The starting design is a 113-residue nanobody that sits against a largely helical face of its target, a Holliday junction resolvase.

Target sequence: MKTRSAKNKGKRLQNSVRDILLETFKDQLEPDDIKSTTMGESGEDIQLSPAARKLIPYAFECKNHEKLNIWSALEQAESNSEKGKPVLIFKRNRSKTYAVLEINDFIDLIK

Starting design: QVQLQESGGGLVQAGGSLRLSCAASGNTYNINGLGWYRQAPGKEREFVAAIILDEYTRYADSVKGRFTISRDNAKNTVYLQMNSLKPEDTAVYYCASVNRAYWGQGTQVTVSS

A model of the two together, with the target as the first chain:
């Protein structure tokens, strides 16, 4: 089984989410405020400083799988969420990247 | 560890087009987002465009609709297609990682009126 390829895909997605957040908040945060968690470590996939957490009150779970059990992924996002609202970021090869929020959290964003 | 090399700059008349290239080499696992910044003489460096995941793009308001960023993963190269160029686009253009840890040397773009 080739774990290196699966590990690299997960790392790339996680780093890409970090980069999207850094670009979005580049006028307010520094690179050290938003870091990607080392592969194999538990907890939230994106590490946020207290300043970053104030602007980004979310806990990210990133999955890059060809076949995803969305319910298991959502449970993991909730269980790893320590200091923010859980959000699942997922994609597969040659797909767009999607964010899944609990519906109340989504409604809070658009109201 | 990562080298970024810009090319494609030059002199062009207003209304013209240029395409800049940024080739990435070395240990590129740490480079997921790349972007373009520019600096005109006497001004601060400013953001131009960024691409992350080949699909997530951002543009400065001043270049939207005129500039297009794209990526060729097979060549580890990011492109900036600049159309409808204006004299105010004159600057040194730098390729950089989104976390700003890696920078190219810059390529001069000069737009004559």
């Amino acid at each position: 089984m080739k774990t290196r390829s699966a590990k690299n895909k997960g790392k790339r997605l996680q780093n890409s989410v970090r980069d999207i957040l850094l670009e979005t908040f580049k006028d307010q945060l520094e690179p050290d405020d938003i870091k990607s968690t080392t592969m194999g470590e538990s907890g939230e996939d994106i590490q946020l400083s207290p300043a970053a957490r104030k602007l980004i009150p979310y806990a990210f779970e990133c999955k890059n799988h060809e076949k995803l059990n969305i319910w298991s992924a959502l449970e993991q996002a909730e269980s790893n969420s320590e200091k923010g609202k859980p959000v699942l970021i997922f994609k597969r090869n040659r797909s767009k990247t999607y964010a899944v929020l609990e519906i109340n959290d989504f409604i809070d964003l658009i109201k | 560890q990562v080298q970024l090399q810009e090319s494609g700059g030059g002199l062009v008349q207003a209304g013209g087009s240029l395409r800049l290239s940024c080739a990435a080499s070395g240990n590129t696992y740490n480079i997921n987002g790349l972007g373009w910044y520019r600096q005109a003489p006497g001004k601060e460096r400013e953001f131009v465009a960024a691409i992350i995941l080949d699909e997530y793009t951002r543009y400065a308001d001043s270049v939207k609709g005129r500039f297009t960023i794209s990526r060729d993963n097979a060549k580890n190269t990011v492109y900036l297609q600049m159309n409808s160029l204006k004299p105010e686009d004159t600057a040194v253009y730098y390729c950089a990682s989104v976390n700003r840890a890696y920078w190219g040397q810059g390529t001069q773009v000069t737009v004559s009126s």

Numbering is sequential along each chain, not by an antibody scheme. In CDR1, Tyr29 rests on the target's Asn8, Asn32 meets its Asn15, and Gly33 makes a backbone hydrogen bond to its Asp19. From CDR2, Ile52, Leu53, Tyr56 and Arg58 together cover target Ser16, Asp19, Ile20 and Glu23. Framework Phe47 lies against target Glu23 and Lys26, while CDR3 places Val98 on target Asp19 and Arg100 on target Pro31. All structures and binding effects here are computed, and none has been tested experimentally.

Trial 1 mutates the binder's tyrosine 56 to tryptophan, and predicted affinity is higher. Tyr56 touches target Ile20, whereas Trp56 spans Ile20 and Glu23, and the binder's Arg58 gives up its own contact with Glu23. The larger ring probably covers more nonpolar surface across neighboring helical turns. This variant becomes the baseline, the best design so far, on which further mutations are made.

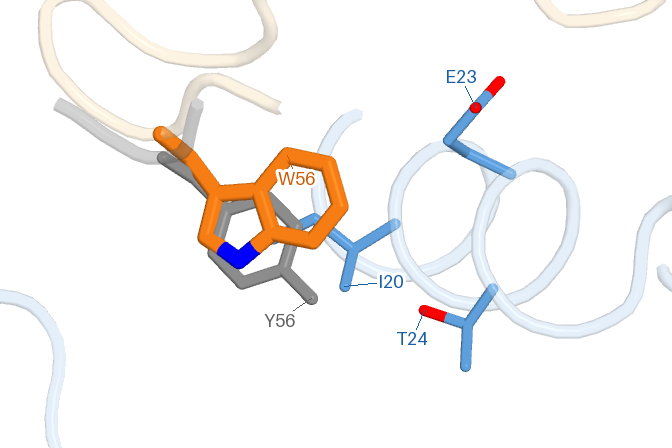
Tyrosine 56 to tryptophan, with the old side chain in gray, the new one in orange, and target Ile20, Glu23 and Thr24 in blue. The close-ups each come from a single predicted structure, whose polar contacts are dashed; a bond that most other predictions lack is treated as absent in the text.

Trial 2 combines isoleucine 52 to methionine with tryptophan 56 to isoleucine, a pair strongly disfavored by the calculation. In the baseline these CDR2 residues cover target Ser16, Asp19, Ile20 and Glu23, but the variant cannot be placed reliably. A longer, more flexible chain at 52 or the missing ring at 56 could be responsible. Neither mutation is kept.

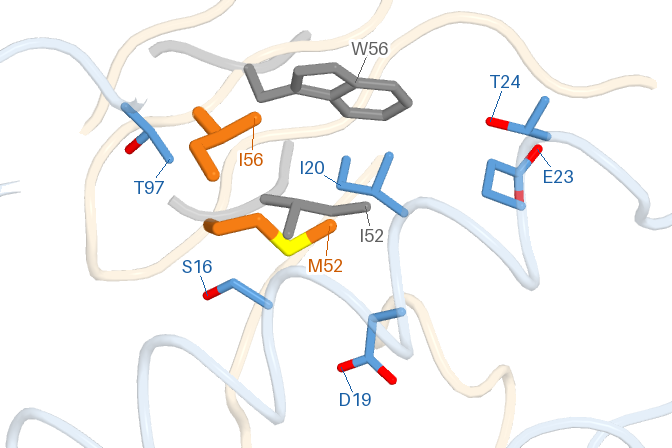
Isoleucine 52 to methionine and tryptophan 56 to isoleucine, near target Ser16, Asp19, Ile20 and Glu23.

In trial 3, asparagine 99 to glycine makes the modelled interaction weaker. Asn99, in CDR3, only grazes target Leu22 and Pro31, and glycine retains just the brush with Pro31. The larger losses lie elsewhere: binder Asn32 leaves target Asn15, binder Val98 leaves target Glu23, and Gly33 loses its hydrogen bond to target Asp19. Asn99 may therefore help hold the loops in place, and it stays.

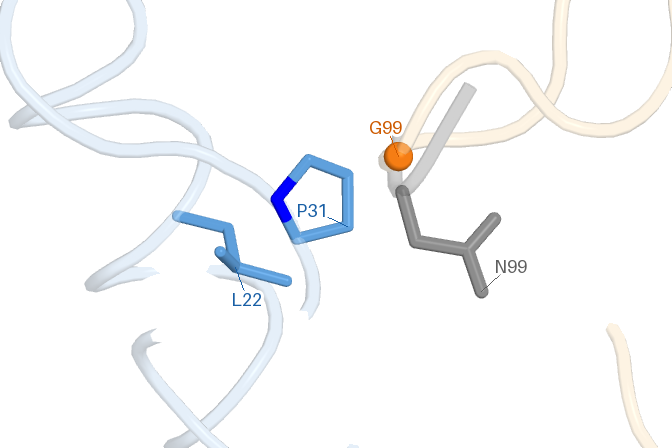
Asparagine 99 to glycine, beside target Leu22 and Pro31.

Trial 4, glycine 33 to arginine, is predicted to be highly deleterious. Gly33 brings the CDR1 backbone within hydrogen-bonding distance of target Asp19, while the arginine variant has no credible binding mode. Although a positive charge near an aspartate looks attractive, such a close approach probably leaves no room for a long side chain. The baseline keeps glycine.

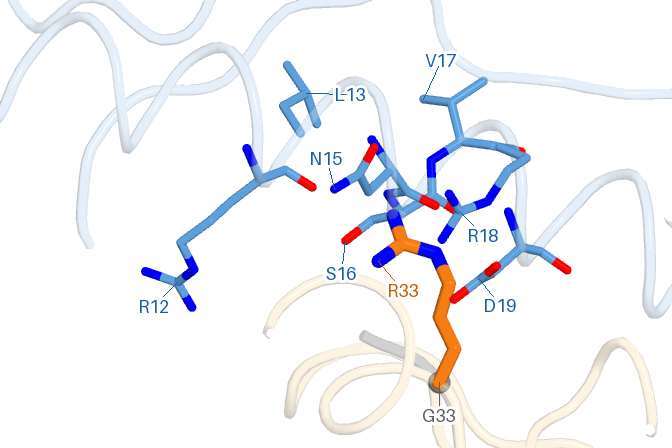
Glycine 33 to arginine, overlaid on the baseline pose near target Asn15, Ser16, Arg18 and Asp19.

Trial 5 pairs asparagine 32 to aspartate with leucine 53 to tyrosine, and predicted affinity is lower. Where Asn32 sits against target Asn15, Asp32 only skims Arg12, Asn15, Ser16 and Asp19. In CDR2, Tyr53 exchanges the leucine's contacts with target Ser16 and Thr97 for Arg12 and Lys91. Repulsion from target Asp19 and a poorly fitting ring are both plausible causes, and the pair is dropped without either being isolated.

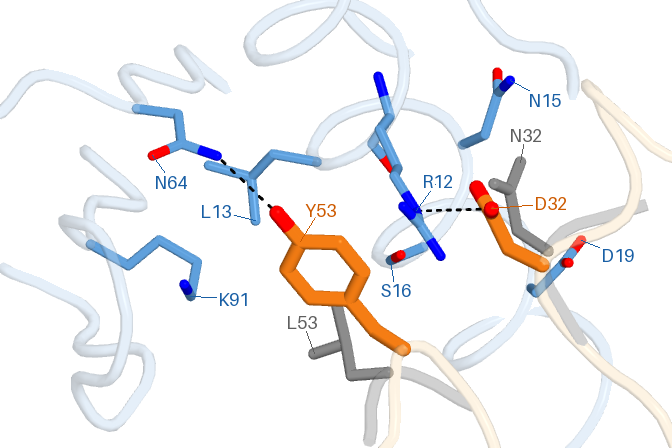
Asparagine 32 to aspartate and leucine 53 to tyrosine, with target Arg12, Asn15, Ser16, Asp19 and Lys91.

Asparagine 32 to tyrosine, in trial 6, is computed to be roughly neutral. The side chain's contact moves from target Asn15 to Arg18, and a salt bridge that the baseline forms between binder Arg100 and target Glu30 disappears. This CDR1 position evidently has room for a large residue, but the ring brings no net gain, so the baseline is unchanged.

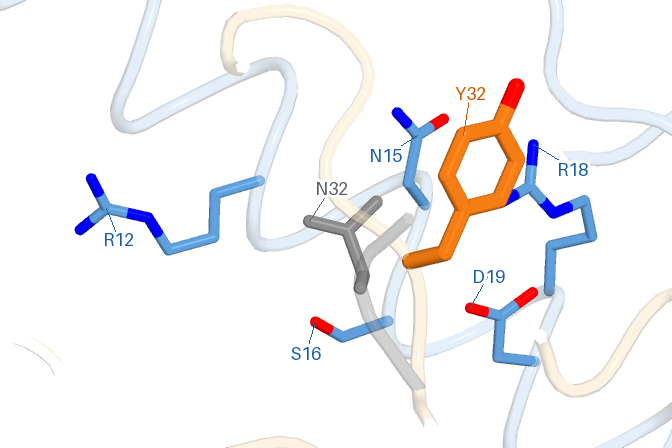
Asparagine 32 to tyrosine, among target Arg12, Asn15, Ser16, Arg18 and Asp19.

With isoleucine 52 to threonine in trial 7, the modelled interaction gets much weaker. Ile52 nestles among target Ser16, Asp19 and Ile20, and replacing it leaves the binder without a dependable placement. Threonine is also branched, but it is smaller and carries a hydroxyl, which may be costly to bury beside target Ile20. The mutation is discarded.

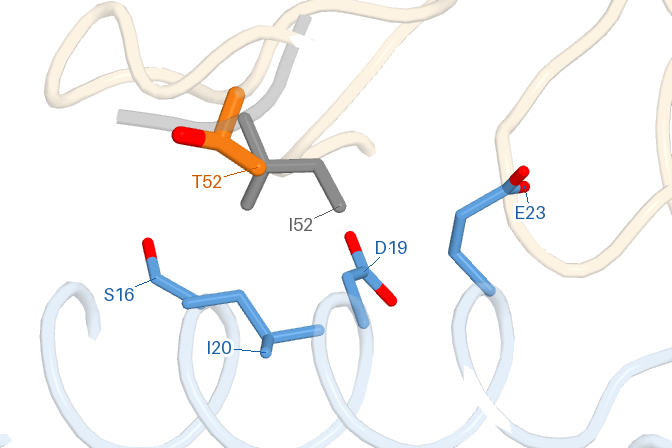
Isoleucine 52 to threonine, overlaid on the baseline pose with target Ser16, Asp19, Ile20 and Glu23.

Trial 8 changes asparagine 99 to leucine and is computed to be unfavorable. Leu99 presses on target Asp19 and Leu22, where asparagine made only glancing contacts, and binder Glu55 gains target Thr97. However, the Gly33 hydrogen bond to target Asp19, the Val98 contact with target Glu23 and the Arg100 salt bridge to target Glu30 all go. Closer local packing seems to unsettle the rest of the interface, and Asn99 is retained.

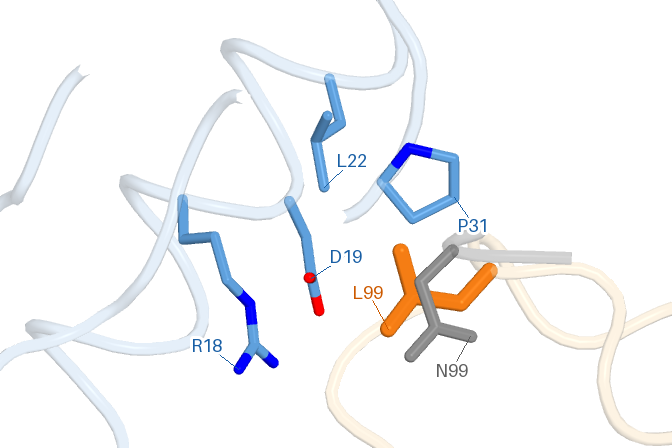
Asparagine 99 to leucine, facing target Arg18, Asp19, Leu22 and Pro31.

Trial 9 brings together glutamate 55 to methionine and valine 98 to tyrosine, and predicted affinity is far lower. Glu55 lies at the rim, scarcely reaching target Ser95 and Lys96, while Val98 sits directly on target Asp19 and Glu23. The variant yields no trustworthy complex. Crowding by the tyrosine is a reasonable suspicion, though the methionine cannot be excluded, and both are set aside.

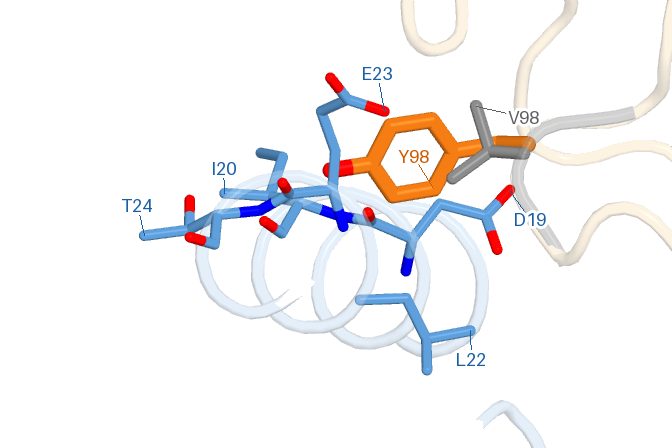
Valine 98 to tyrosine, overlaid on the baseline pose beside target Asp19, Leu22 and Glu23.

In trial 10, glycine 33 to glutamate plus isoleucine 52 to asparagine is heavily disfavored by the calculation. Both original residues contact target Asp19, and no convincing arrangement emerges without them. Glutamate would bring bulk and like charge toward that aspartate, while asparagine would put a polar amide against target Ile20. Either might suffice, and the baseline stands.

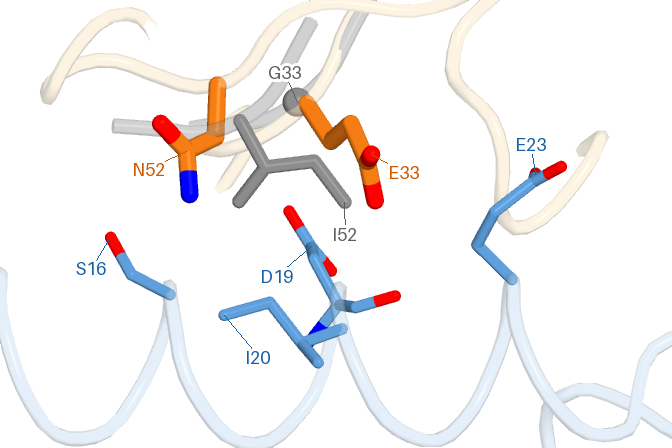
Glycine 33 to glutamate and isoleucine 52 to asparagine, overlaid on the baseline pose with target Ser16, Asp19, Ile20 and Glu23.

Trial 11 makes two CDR3 mutations, asparagine 99 to aspartate and arginine 100 to lysine, leaving predicted affinity about the same. Asp99 lightly touches target Arg18, Asp19, Leu22 and Pro31. Lys100 keeps neither the arginine's salt bridge to target Glu30 nor its contact with Pro31, and binder Val98 loses target Glu23. These contacts appear dispensable, unless the aspartate compensates for them. The pair is not adopted.

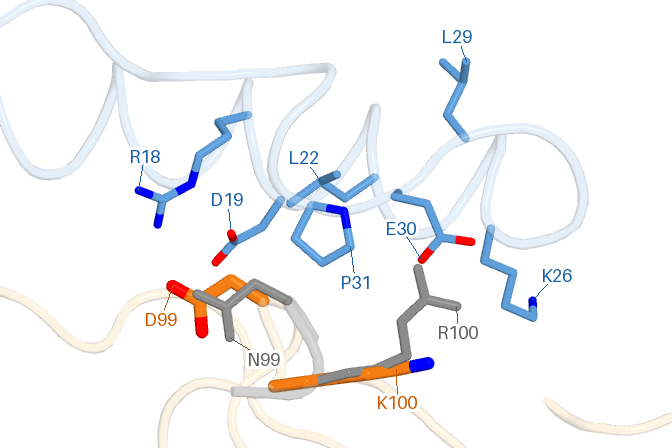
Asparagine 99 to aspartate and arginine 100 to lysine, near target Arg18, Asp19, Leu22, Glu30 and Pro31.

Valine 98 to arginine, the mutation in trial 12, is computed to be very unfavorable. Valine fits against target Asp19 and Glu23, but with arginine the binder finds no well-defined position, despite those potential salt-bridge partners. Compact shape probably matters more here than complementary charge, which would also fit the tyrosine in trial 9. Val98 remains.

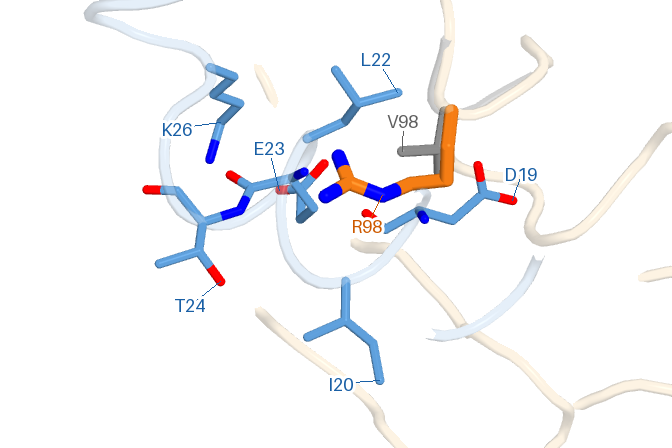
Valine 98 to arginine, overlaid on the baseline pose near target Asp19, Leu22, Glu23 and Lys26.

Trial 13 mutates isoleucine 31 to valine and isoleucine 52 to valine, and the modelled interaction gets stronger. Residue 31, in CDR1, has no persistent target contact in either form. Val52 preserves the packing on target Ser16, Asp19 and Ile20, while binder Arg100 lets go of target Glu30 and Pro31. The contacts do not explain the gain, and neither mutation can be credited alone. Since valine is close to threonine in size, polarity now looks the likelier problem in trial 7. Both valines enter the baseline.

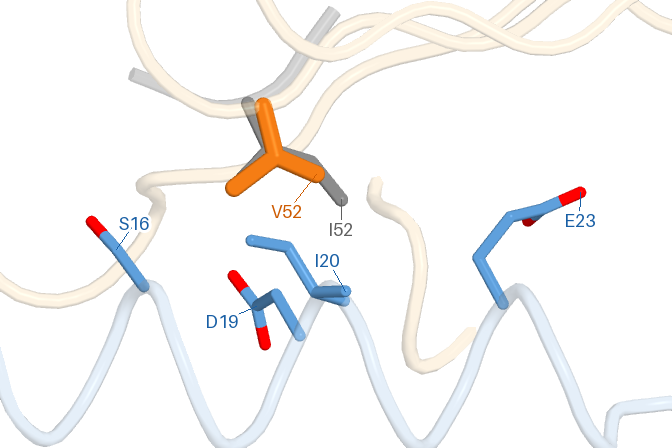
Isoleucine 52 to valine, against target Ser16, Asp19, Ile20 and Glu23.

Trial 14, asparagine 32 to glutamine, is predicted to be beneficial. Asn32 touches target Asn15 and Ser16 in the current baseline; Gln32 keeps both, reaches Arg12 and adds a backbone hydrogen bond to Asp19. Binder Asn30 also gains a backbone hydrogen bond to target Arg18, although Glu55 loses target Lys96. The extra methylene may let a neutral amide lie along the helix and seat CDR1 more closely. Gln32 is carried forward.

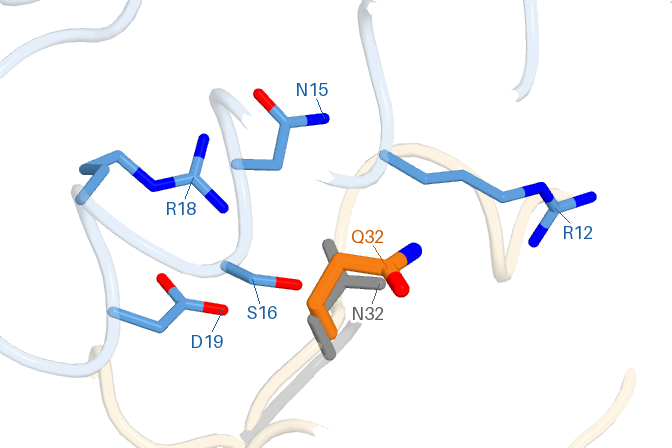
Asparagine 32 to glutamine, alongside target Arg12, Asn15, Ser16, Arg18 and Asp19.

Trial 15 joins tyrosine 29 to histidine with tryptophan 56 to valine, and predicted affinity is much lower. His29 retains the tyrosine's contact with target Arg12 and its backbone hydrogen bond to Asn15, but trades Asn8 for Lys11. Val56 reaches only target Ile20, leaving Glu23 to binder Arg58 again. This reverses the contact change of trial 1 and casts suspicion on the lost indole, though histidine may contribute. Neither is kept.

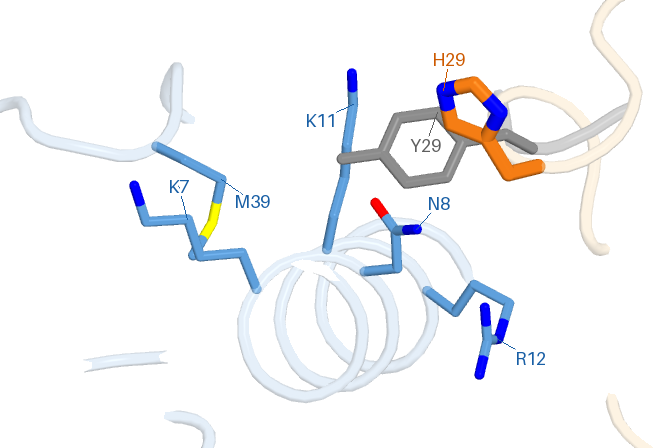
Tyrosine 29 to histidine, near target Asn8, Lys11 and Arg12.

In trial 16, tyrosine 29 to leucine together with glutamate 55 to serine is favored by the calculation. Leu29 reproduces the packing on target Asn8 and Arg12 and the backbone hydrogen bond to Asn15, so a ring seems unnecessary. Ser55 gives up the glutamate's faint contacts with target Lys96 and Thr97, and nearby Leu53 gains target Ile20. CDR2 may be settling more snugly, but the two effects cannot be separated. Both mutations join the baseline.

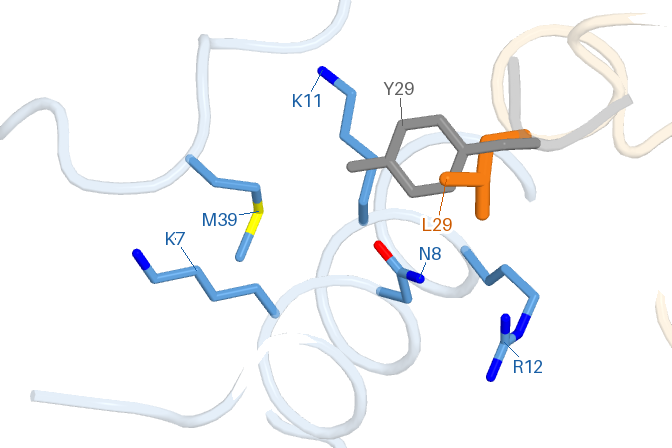
Tyrosine 29 to leucine, near target Asn8, Lys11 and Arg12.

Trial 17 changes leucine 53 to methionine and is predicted to be essentially neutral. Met53 holds on to target Ser16 and Thr97 but loses Ile20. A flexible hydrophobic chain of similar size apparently serves about as well, and the baseline keeps leucine.

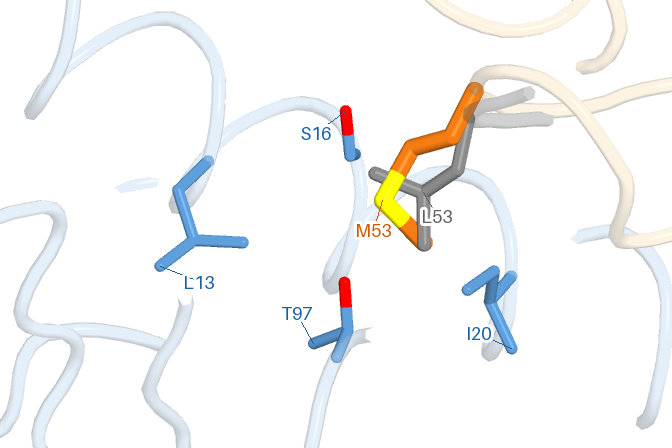
Leucine 53 to methionine, with target Leu13, Ser16, Ile20 and Thr97.

The best design overall is that of trial 16, with far higher predicted affinity than the start and a confidently modelled interface. It carries Leu29, Val31, Gln32, Val52, Ser55 and Trp56.

Final design: QVQLQESGGGLVQAGGSLRLSCAASGNTLNVQGLGWYRQAPGKEREFVAAIVLDSWTRYADSVKGRFTISRDNAKNTVYLQMNSLKPEDTAVYYCASVNRAYWGQGTQVTVSS

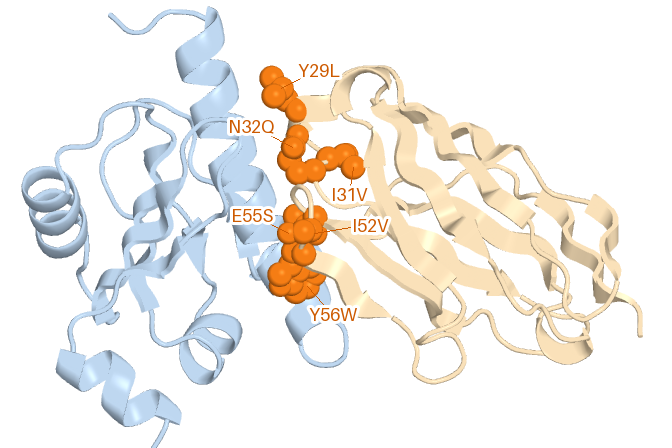
The whole final complex, with the target in pale blue, the binder in pale orange and side chains that differ from the start as orange spheres.

The predictions favor a binder that fits closely along the target's helical surface from Asn8 to Glu23. In CDR1, that means preserving backbone hydrogen bonds to target Asn15, Arg18 and Asp19, with glycine at 33 and glutamine at 32; leucine is sufficient at 29. In CDR2, they favor a branched, nonpolar residue at 52, a medium hydrophobic one at 53, and tryptophan at 56 across target Ile20 and Glu23, the latter also met by binder Phe47 and Ala50. In CDR3, they favor compact valine at 98 and a small polar residue at 99, while the Arg100 salt bridge appears optional.

The calculations argue against polar side chains at binder position 52, glycine or leucine at 99 and, on evidence from paired mutations only, small aliphatic residues at 56. They also strongly disfavor arginine at 33 or 98: the target's Asp19 and Glu23 seem better served by backbone hydrogen bonding and close packing than by a bulky opposite charge.